How can a small protein bind a surface that mixes the exposed backbone of a β-strand, greasy side chains and charged loops? Polar groups need partners to replace the water they give up, while nonpolar patches need a close fit. That is the problem posed by this site on an amino acid-binding protein from an Acidobacteriota bacterium.

The target sequence: MRYAKELTLRLANRSGLLAEITSALWRKGVNIHAFSAEVDGRDGTLHLIVDKFTVAKKTLVESGWEAAEEKVLVLTLADKPGSLAFIASKLAEMGIDIRHAYAGAGDKGKTRMYLGVSDLTQARKALR

The starting design, a 63-residue minibinder: SPIEVMAAAISVRVRDRDGDPREMIEQATIVYEDLAAFFGPDHPAVRALREAIERKAEEVARS

Computed backbone of the complex, before any changes:
């Protein structure tokens, strides 16, 4: 079980915003491995897993977006019903909140999951 | 309940704290149009988001 660096942007949802962000990264040769857009009312949060983290963060900051670095858990789950629910129940038993979760590319029969959690150290222990 | 999509390494979750499903549909449509413009309307996540928006709109029309 591993960690990954995640870029997190908090911004108001508006027309054209996601296209601007993704185009800016594409022009710098940054590949997006996983993308999560959360909207609550009109407030947006964008989570990105990328191949060139330092280039990506610099690009977004220079373009005027607030981009923060966070750590997330990386899990590979069997592509079966209940796999994520099992992980979620184990974390809940330890009092660990999942703040957000999203899928990335994976091998056949497997799903790569990225989990933002309240306590990375304890979550890693709970999932061993 | 929120509008959610998780497909092809793209995840979208749209909800409204105030329980206004029309605003939620509007905000999800903004996201849909951006993703469609960049990834194309045939991208699996873009298609799934369109379908999720349509299902929510039908649900709201019946309630």
């Amino acid at each position: 079980m591993r960690y990954a660096k995640e870029l997190t942007l908090r911004l108001a949802n508006r027309s054209g915003l996601l296209a601007e962000i993704t185009s800016a990264l594409w022009r710098k040769g940054v590949n997006i491995h996983a993308f999560s857009a959360e909207v609550d009312g009109r407030d947006g949060t964008l989570h990105l897993i990328v191949d060139k983290f330092t280039v990506a963060k610099k690009t977004l900051v220079e373009s005027g977006w607030e981009a923060a670095e966070e750590k997330v858990l990386v899990l590979t789950l069997a592509d079966k019903p209940g796999s994520l629910a099992f992980i979620a129940s184990k974390l809940a038993e330890m009092g660990i909140d999942i703040r957000h979760a999203y899928a990335g590319a994976g091998d056949k029969g497997k799903t790569r999951m990225y989990l933002g959690v309240s306590d990375l150290t304890q979550a890693r222990k709970a999932l061993r | 309940s929120p509008i959610e999509v998780m497909a092809a390494a793209i995840s979208v979750r749209v909800r409204d704290r105030d329980g206004d499903p029309r605003e939620m549909i509007e905000q999800a449509t903004i996201v849909y149009e951006d993703l469609a413009a960049f990834f194309g309307p045939d991208h699996p996540a873009v298609r799934a988001l369109r379908e999720a928006i349509e299902r929510k709109a039908e649900e709201v029309a019946r309630s």

The binder's second strand pairs with target residues F35 to G41, and its first helix lies across the target's L18, T22 and W26. Each step mutates the current lead, initially this starting design, and is compared with it. All structures and binding effects here are computed, and experiments would be needed to confirm them.

## Step 1: A8G

What does A8G do in the loop before the binder's second strand?

Result: Predicted binding is improved, and A8G is carried forward. Alanine has no steady contact here, whereas glycine brushes target A103 and G104, and binder S11 gains a hydrogen bond to the backbone of target A103. Glycine's wider range of backbone angles may help the loop settle.

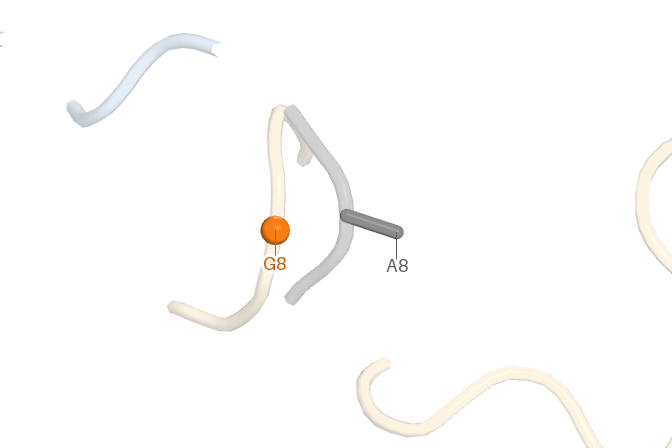
A8G, with no target residue near enough to draw; close-ups show the old side chain in gray, the new one in orange and target residues in blue. Throughout, dashed lines are the polar contacts of just the one model drawn; the description keeps to bonds found in a majority of the models.

## Step 2: R17M

How does R17M, which removes a charge from the loop after that strand, affect the design?

Result: The calculation disfavors it. Arginine forms salt bridges with target D40 and D43; methionine packs on D40 and hydrogen-bonds to it through the backbone, but cannot pair with a charge. Binder S11 also loses its bond to target A103. A nonpolar side chain may be a poor match for this acidic patch.

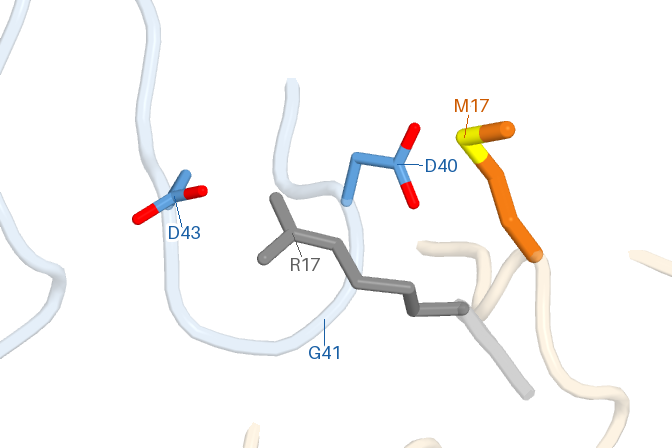
R17M beside target D40, G41 and D43.

## Step 3: D34V and F39N

What happens when D34V and F39N are made together in the binder's first helix?

Result: Predicted affinity decreases sharply, and the variant cannot be placed on the target with confidence. Binder D34 hydrogen-bonds to the backbone of target G16, L17 and L18, which valine's side chain cannot do. Binder F39 has no steady contact in the current lead. Losing the aspartate is a plausible cause, though the two mutations cannot be separated here.

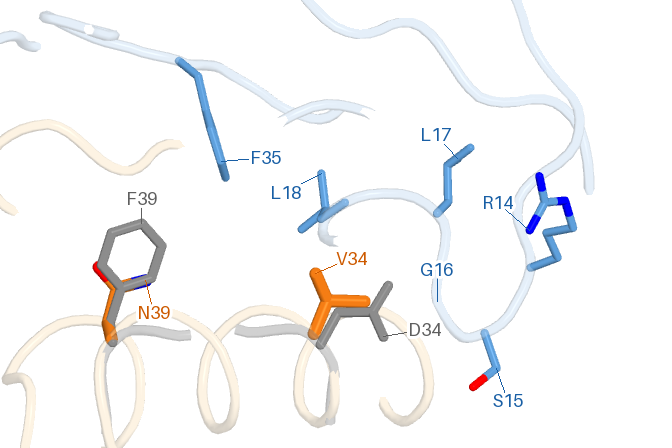
The D34V and F39N variant laid onto the earlier design's pose, with target R14 to L18 and F35.

## Step 4: G8P

What comes of G8P, which puts a rigid ring into the binder's loop?

Result: It ranks worse. The light contact shifts from target A103 and G104 to G104, A105 and G106. Binder A9 gains backbone hydrogen bonds with target A103 and G104, but binder M6 and S11 lose their contacts with A103. Since glycine outranks both alanine and proline, this position probably benefits from backbone freedom.

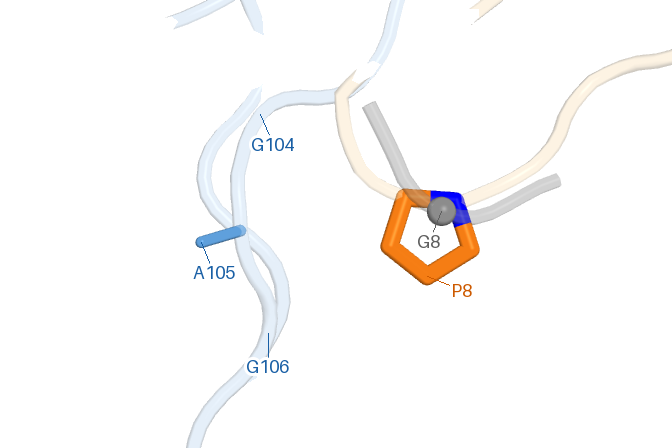
G8P near target G104, A105 and G106.

## Step 5: A9G and F38L

How does the binder fare with A9G in the loop and F38L in the first helix?

Result: The pair is predicted to be beneficial, and both mutations enter the current lead. Binder G9 keeps the backbone hydrogen bond with target F35 but gives up alanine's packing on G104. Where binder F38 rests on target T22, leucine reaches L18, A19, T22 and W26.

This broader nonpolar contact could help, but neither mutation can take the credit alone. The bond from binder S11 to target A103 disappears, so it seems dispensable.

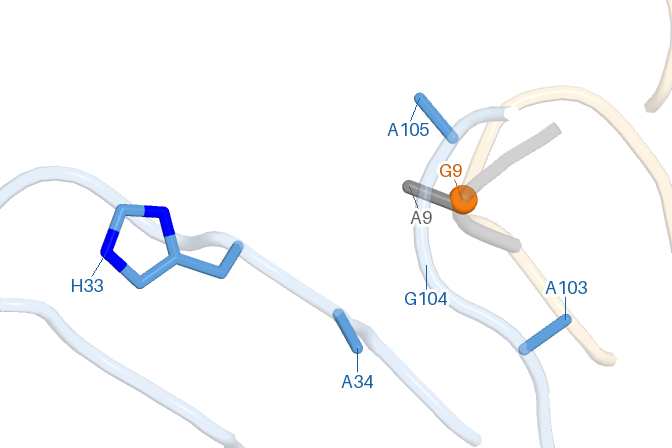
A9G with target H33, A34, A103, G104 and A105.

## Step 6: A37L

What is the effect of A37L, a larger nonpolar side chain on the first helix?

Result: Predicted affinity increases, and A37L is kept. Alanine makes no steady contact, while leucine grazes target A19. Binder V31 also replaces L35 against target L18, and binder M6 and R15 lose some packing. A small adjustment in how the helix sits may help, but these contacts do not clearly explain the gain.

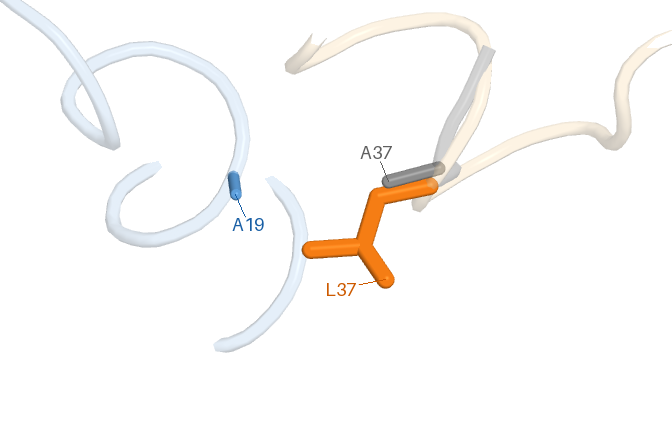
A37L next to target A19.

## Step 7: F39M

How does F39M, exchanging a helix ring for a flexible chain, compare?

Result: Predicted binding is reduced. In the current lead, binder F39 now packs on target W26, whereas methionine finds no steady partner. Binder L35 and L38 take over from V31 on target L18. A broad aromatic ring probably covers the tryptophan better than a narrow chain can.

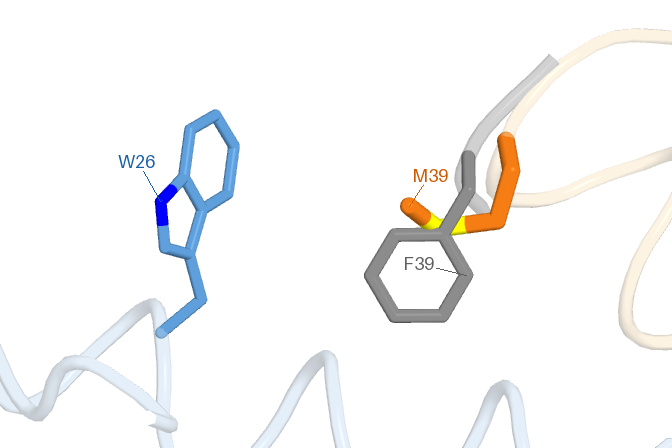
F39M and target W26.

## Step 8: D34F

What does the calculation make of D34F, an aromatic ring in place of the helix aspartate?

Result: It is strongly disfavored. Phenylalanine packs on target L18, I21, F35 and L46, but the hydrogen bonds to the backbone of G16, L17 and L18 are gone. Binder Q27 also loses its backbone bond to target N13.

Backbone NH groups at the start of a helix, as here in the target, lack partners within that helix, and a carboxylate caps them well. The new packing apparently cannot repay the loss of this cap, a reading that also fits D34V.

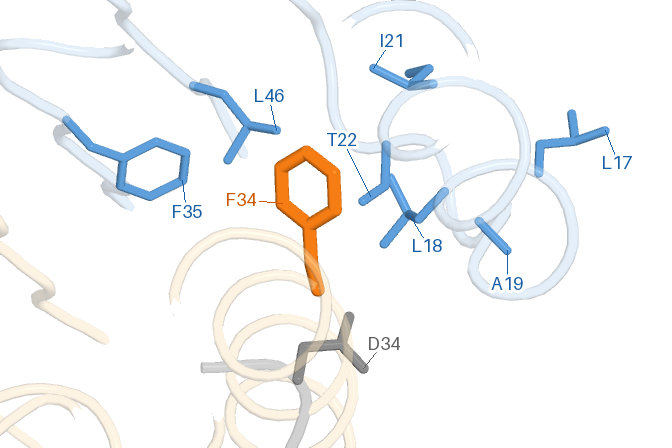
D34F among target L17, L18, A19, I21, T22, F35 and L46.

## Step 9: M24I and L38F

Do M24I and L38F, both in the first helix, change the ranking?

Result: Predicted binding is essentially unchanged, so the current lead stands. Neither side chain at binder position 24 has a steady target contact. At 38, phenylalanine retains target T22 and W26 and trades A19 for S23. Binder R17 loses its salt bridge with target D43 at no evident net cost.

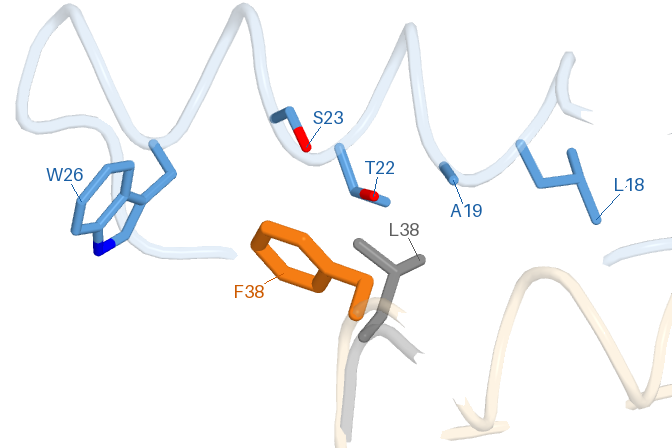
L38F against target L18, A19, T22, S23 and W26.

## Step 10: R13N

What follows from R13N in the middle of the binder's second strand?

Result: The mutation is predicted to be neutral and is not kept. Asparagine makes the same backbone hydrogen bonds with target A37 and V39 as arginine. Strand pairing uses main-chain atoms, which probably explains why the long, charged side chain can go.

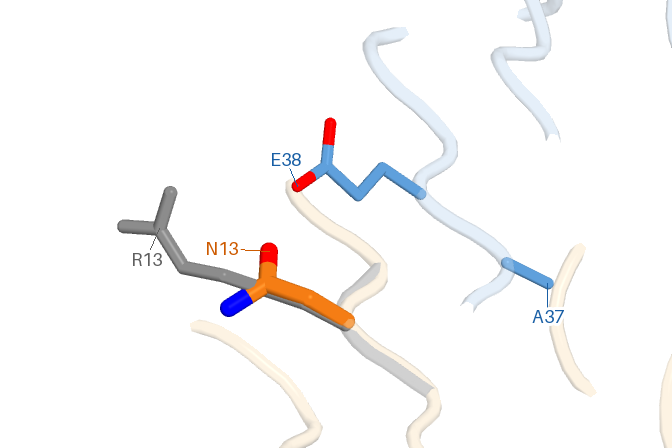
R13N alongside target A37 and E38.

## Step 11: V14P

How does the same strand respond to V14P?

Result: The design ranks far worse, with no reliable binding arrangement. Binder V14 packs on target V39 and lies between residues that pair with the target's backbone. Proline lacks an amide hydrogen and restricts backbone angles, so it probably distorts the strand and disrupts the pairing on either side.

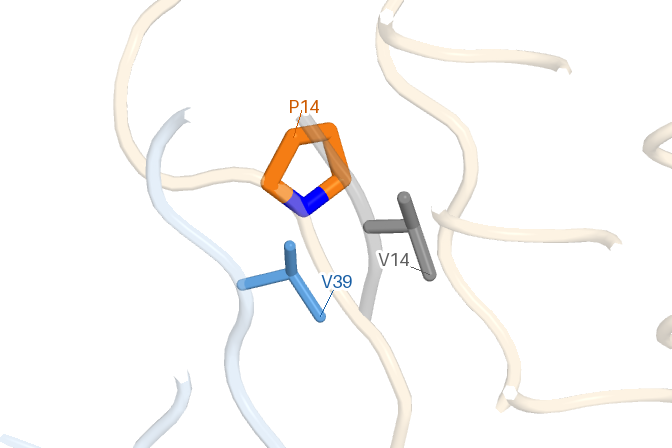
V14P by target V39.

## Step 12: E23D

What does E23D, shortening an acidic side chain in the first helix, do?

Result: Predicted affinity stays about level, and the current lead keeps E23. Glutamate packs on target G41 and forms a salt bridge with R42, while aspartate makes only glancing contact with them. This charge pair seems to contribute little, perhaps because water competes for both partners.

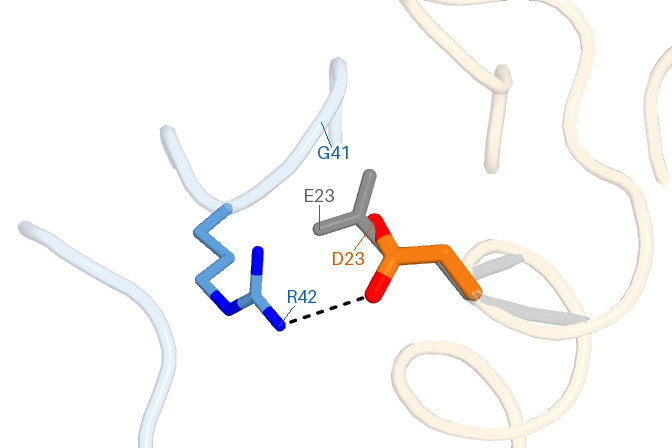
E23D near target G41 and R42.

## Step 13: S1Q and L38F

What happens if S1Q, at the binder's N-terminus, accompanies L38F?

Result: The calculation shows no clear preference, and neither is adopted. Binder position 1 has no steady contact before or after. Binder F38 again covers target T22, S23 and W26, while binder F39 moves from W26 to T22. The neighboring rings may simply share out the same patch differently.

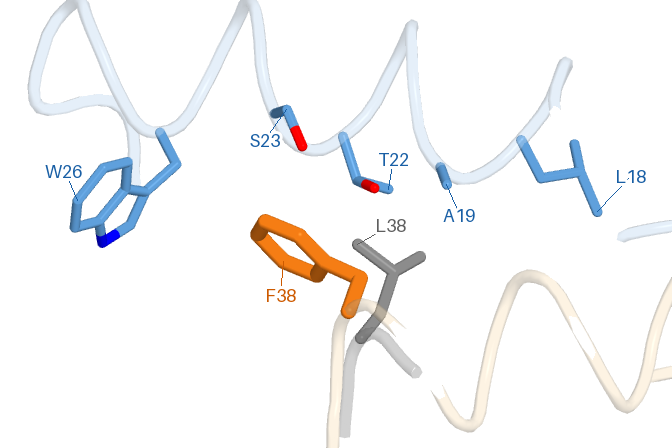
L38F with target L18, A19, T22, S23 and W26.

## Step 14: V12L

How does V12L, adding a carbon to a side chain on the second strand, fare?

Result: It is predicted to be deleterious. Leucine packs on target A37, which valine only brushes, but binder R15 loses its backbone hydrogen bond with target G41. Valine's β-branched shape suits strands, and leucine may disturb the local fit. The lost bond alone is an uncertain explanation.

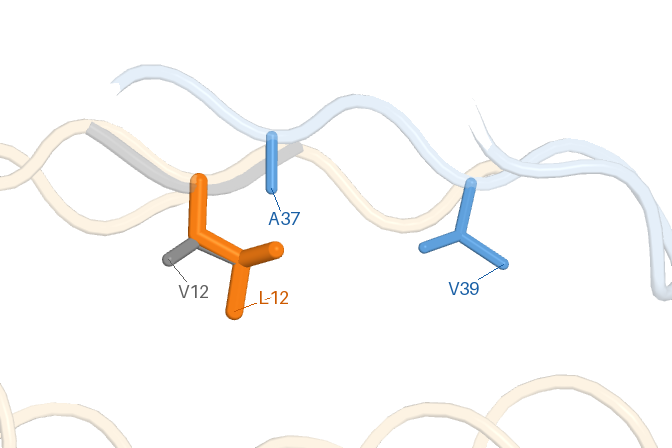
V12L facing target A37 and V39.

## Step 15: G9W

What about G9W, which swaps the smallest residue for the largest in the binder's loop?

Result: It ranks about the same, and glycine stays. Tryptophan preserves the backbone hydrogen bond with target F35 and adds packing on I32, H33, A34, F35 and G104. There is evidently room for it, but the contacts do not reveal why the extra packing brings no predicted gain.

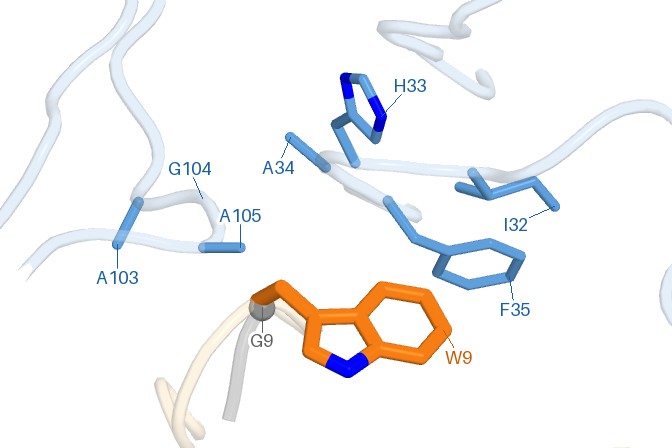
G9W with target I32 to F35 and A103 to A105.

## Step 16: R17Q and L37Y

How do R17Q in the loop and L37Y in the helix perform together?

Result: The combination is neutral in the calculation and is left behind. Binder Q17 makes a backbone hydrogen bond to target D40, replacing arginine's packing on G41 and salt bridge with D43. Binder Y37 packs more fully on target A19 than leucine does.

Set beside R17M, this suggests that polarity may matter more than charge at 17, although tyrosine could be offsetting a loss.

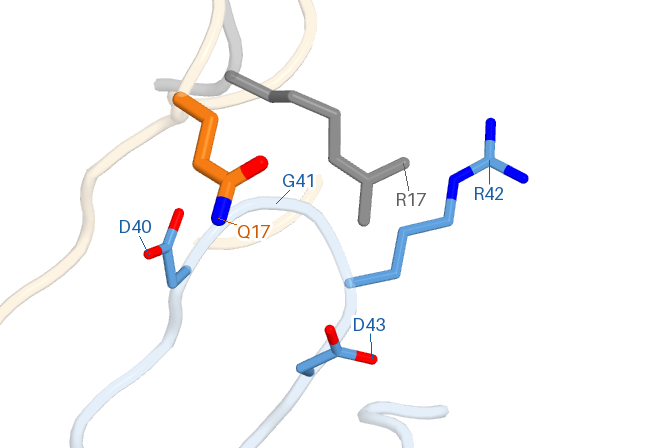
R17Q beside target D40, G41, R42 and D43.

## Step 17: R15E

What does reversing a charge on the second strand with R15E do?

Result: Predicted binding hardly moves, and R15 is retained. Glutamate keeps the backbone hydrogen bond with target V39, loses the one with G41 and packs on D40. Binder R17 also loses its salt bridge with target D43. The far end of the paired strand appears tolerant, even of an acid beside other acids.

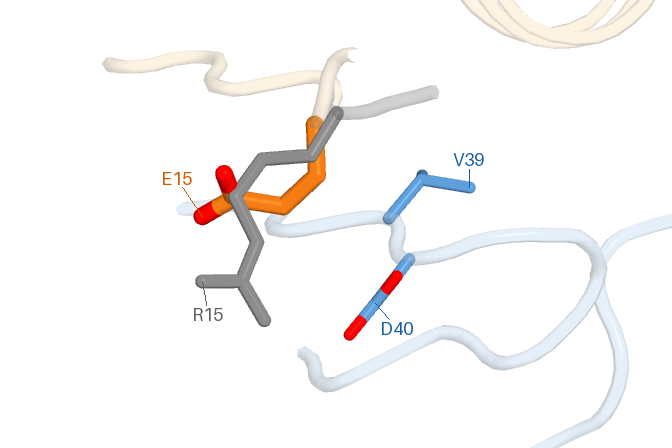
R15E with target V39 and D40.

## Step 18: F39I

How does F39I, a branched aliphatic replacement in the first helix, compare?

Result: Predicted affinity decreases. Like methionine, isoleucine loses phenylalanine's contact with target W26, and binder L35 and L38 again replace V31 on target L18. The repeated pattern suggests that greasiness is not enough here, and that the ring's size and shape matter.

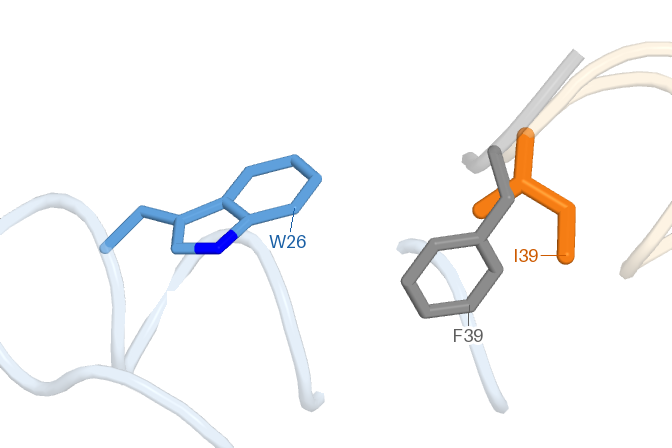
F39I and target W26.

## Step 19: I10L and L38F

What results from combining I10L in the second strand with L38F in the helix?

Result: The ranking is about the same, and the current lead is unchanged. Binder L10 packs on target F35 as isoleucine does. Binder F38 covers target T22, S23 and W26, and binder F39 shifts from W26 to T22. Backbone bonds from binder R15 to target G41 and binder Q27 to target N13 are lost without an evident penalty.

L38F is neutral in every pairing tried, which cautions against crediting leucine for the gain in step 5.

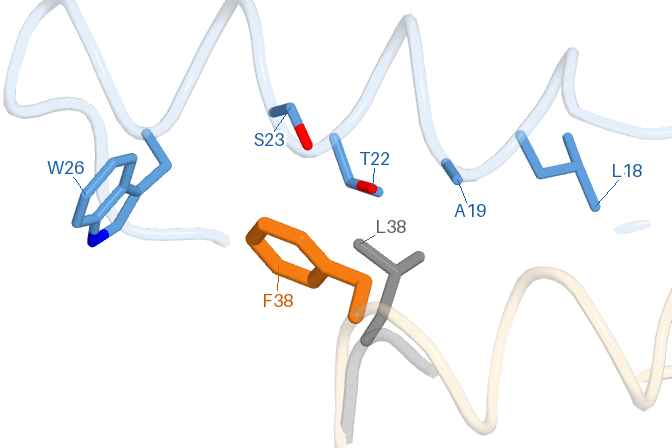
L38F near target L18, A19, T22, S23 and W26.

## The resulting design

Which design ranks best overall? It is the one reached in step 6, carrying A8G, A9G, A37L and F38L. It ranks far better than the start, and its interface is predicted with confidence.

Its sequence: SPIEVMAGGISVRVRDRDGDPREMIEQATIVYEDLALLFGPDHPAVRALREAIERKAEEVARS

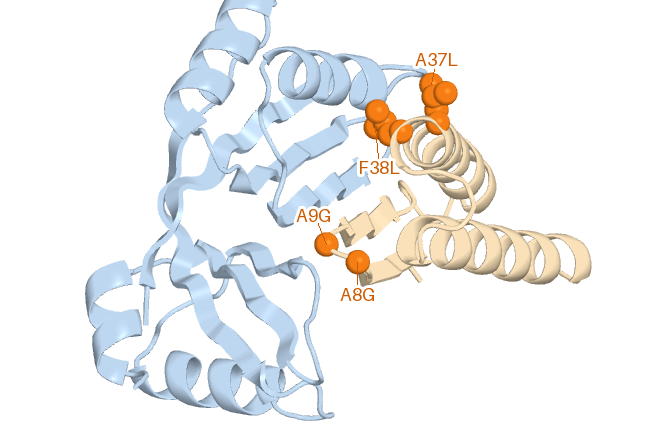
The whole final complex, with the target pale blue, the binder pale orange and side chains that differ from the start as orange spheres.

## What does this target want from a binder?

The predictions favor a regular strand whose positions 9, 11, 13 and 15 pair with the backbone of target F35, A37, V39 and G41. Nonpolar binder residues at 10 and 14 cover target F35 and V39, valine is preferred to leucine at 12, and glycine suits the loop at 8.

On the helix, they favor aspartate at binder position 34 to cap the backbone of target G16 to L18, and phenylalanine at 39 near target W26. Leucine is preferred to alanine at 37, and either leucine or phenylalanine appears to serve at 38, over target T22 and W26. Individual salt bridges around target D40, R42 and D43 seem less important, though binder position 17 is probably best kept polar.

The calculations argue against proline at binder positions 8 and 14, methionine or isoleucine at 39, and giving up the aspartate's hydrogen bonds at 34 for more nonpolar packing.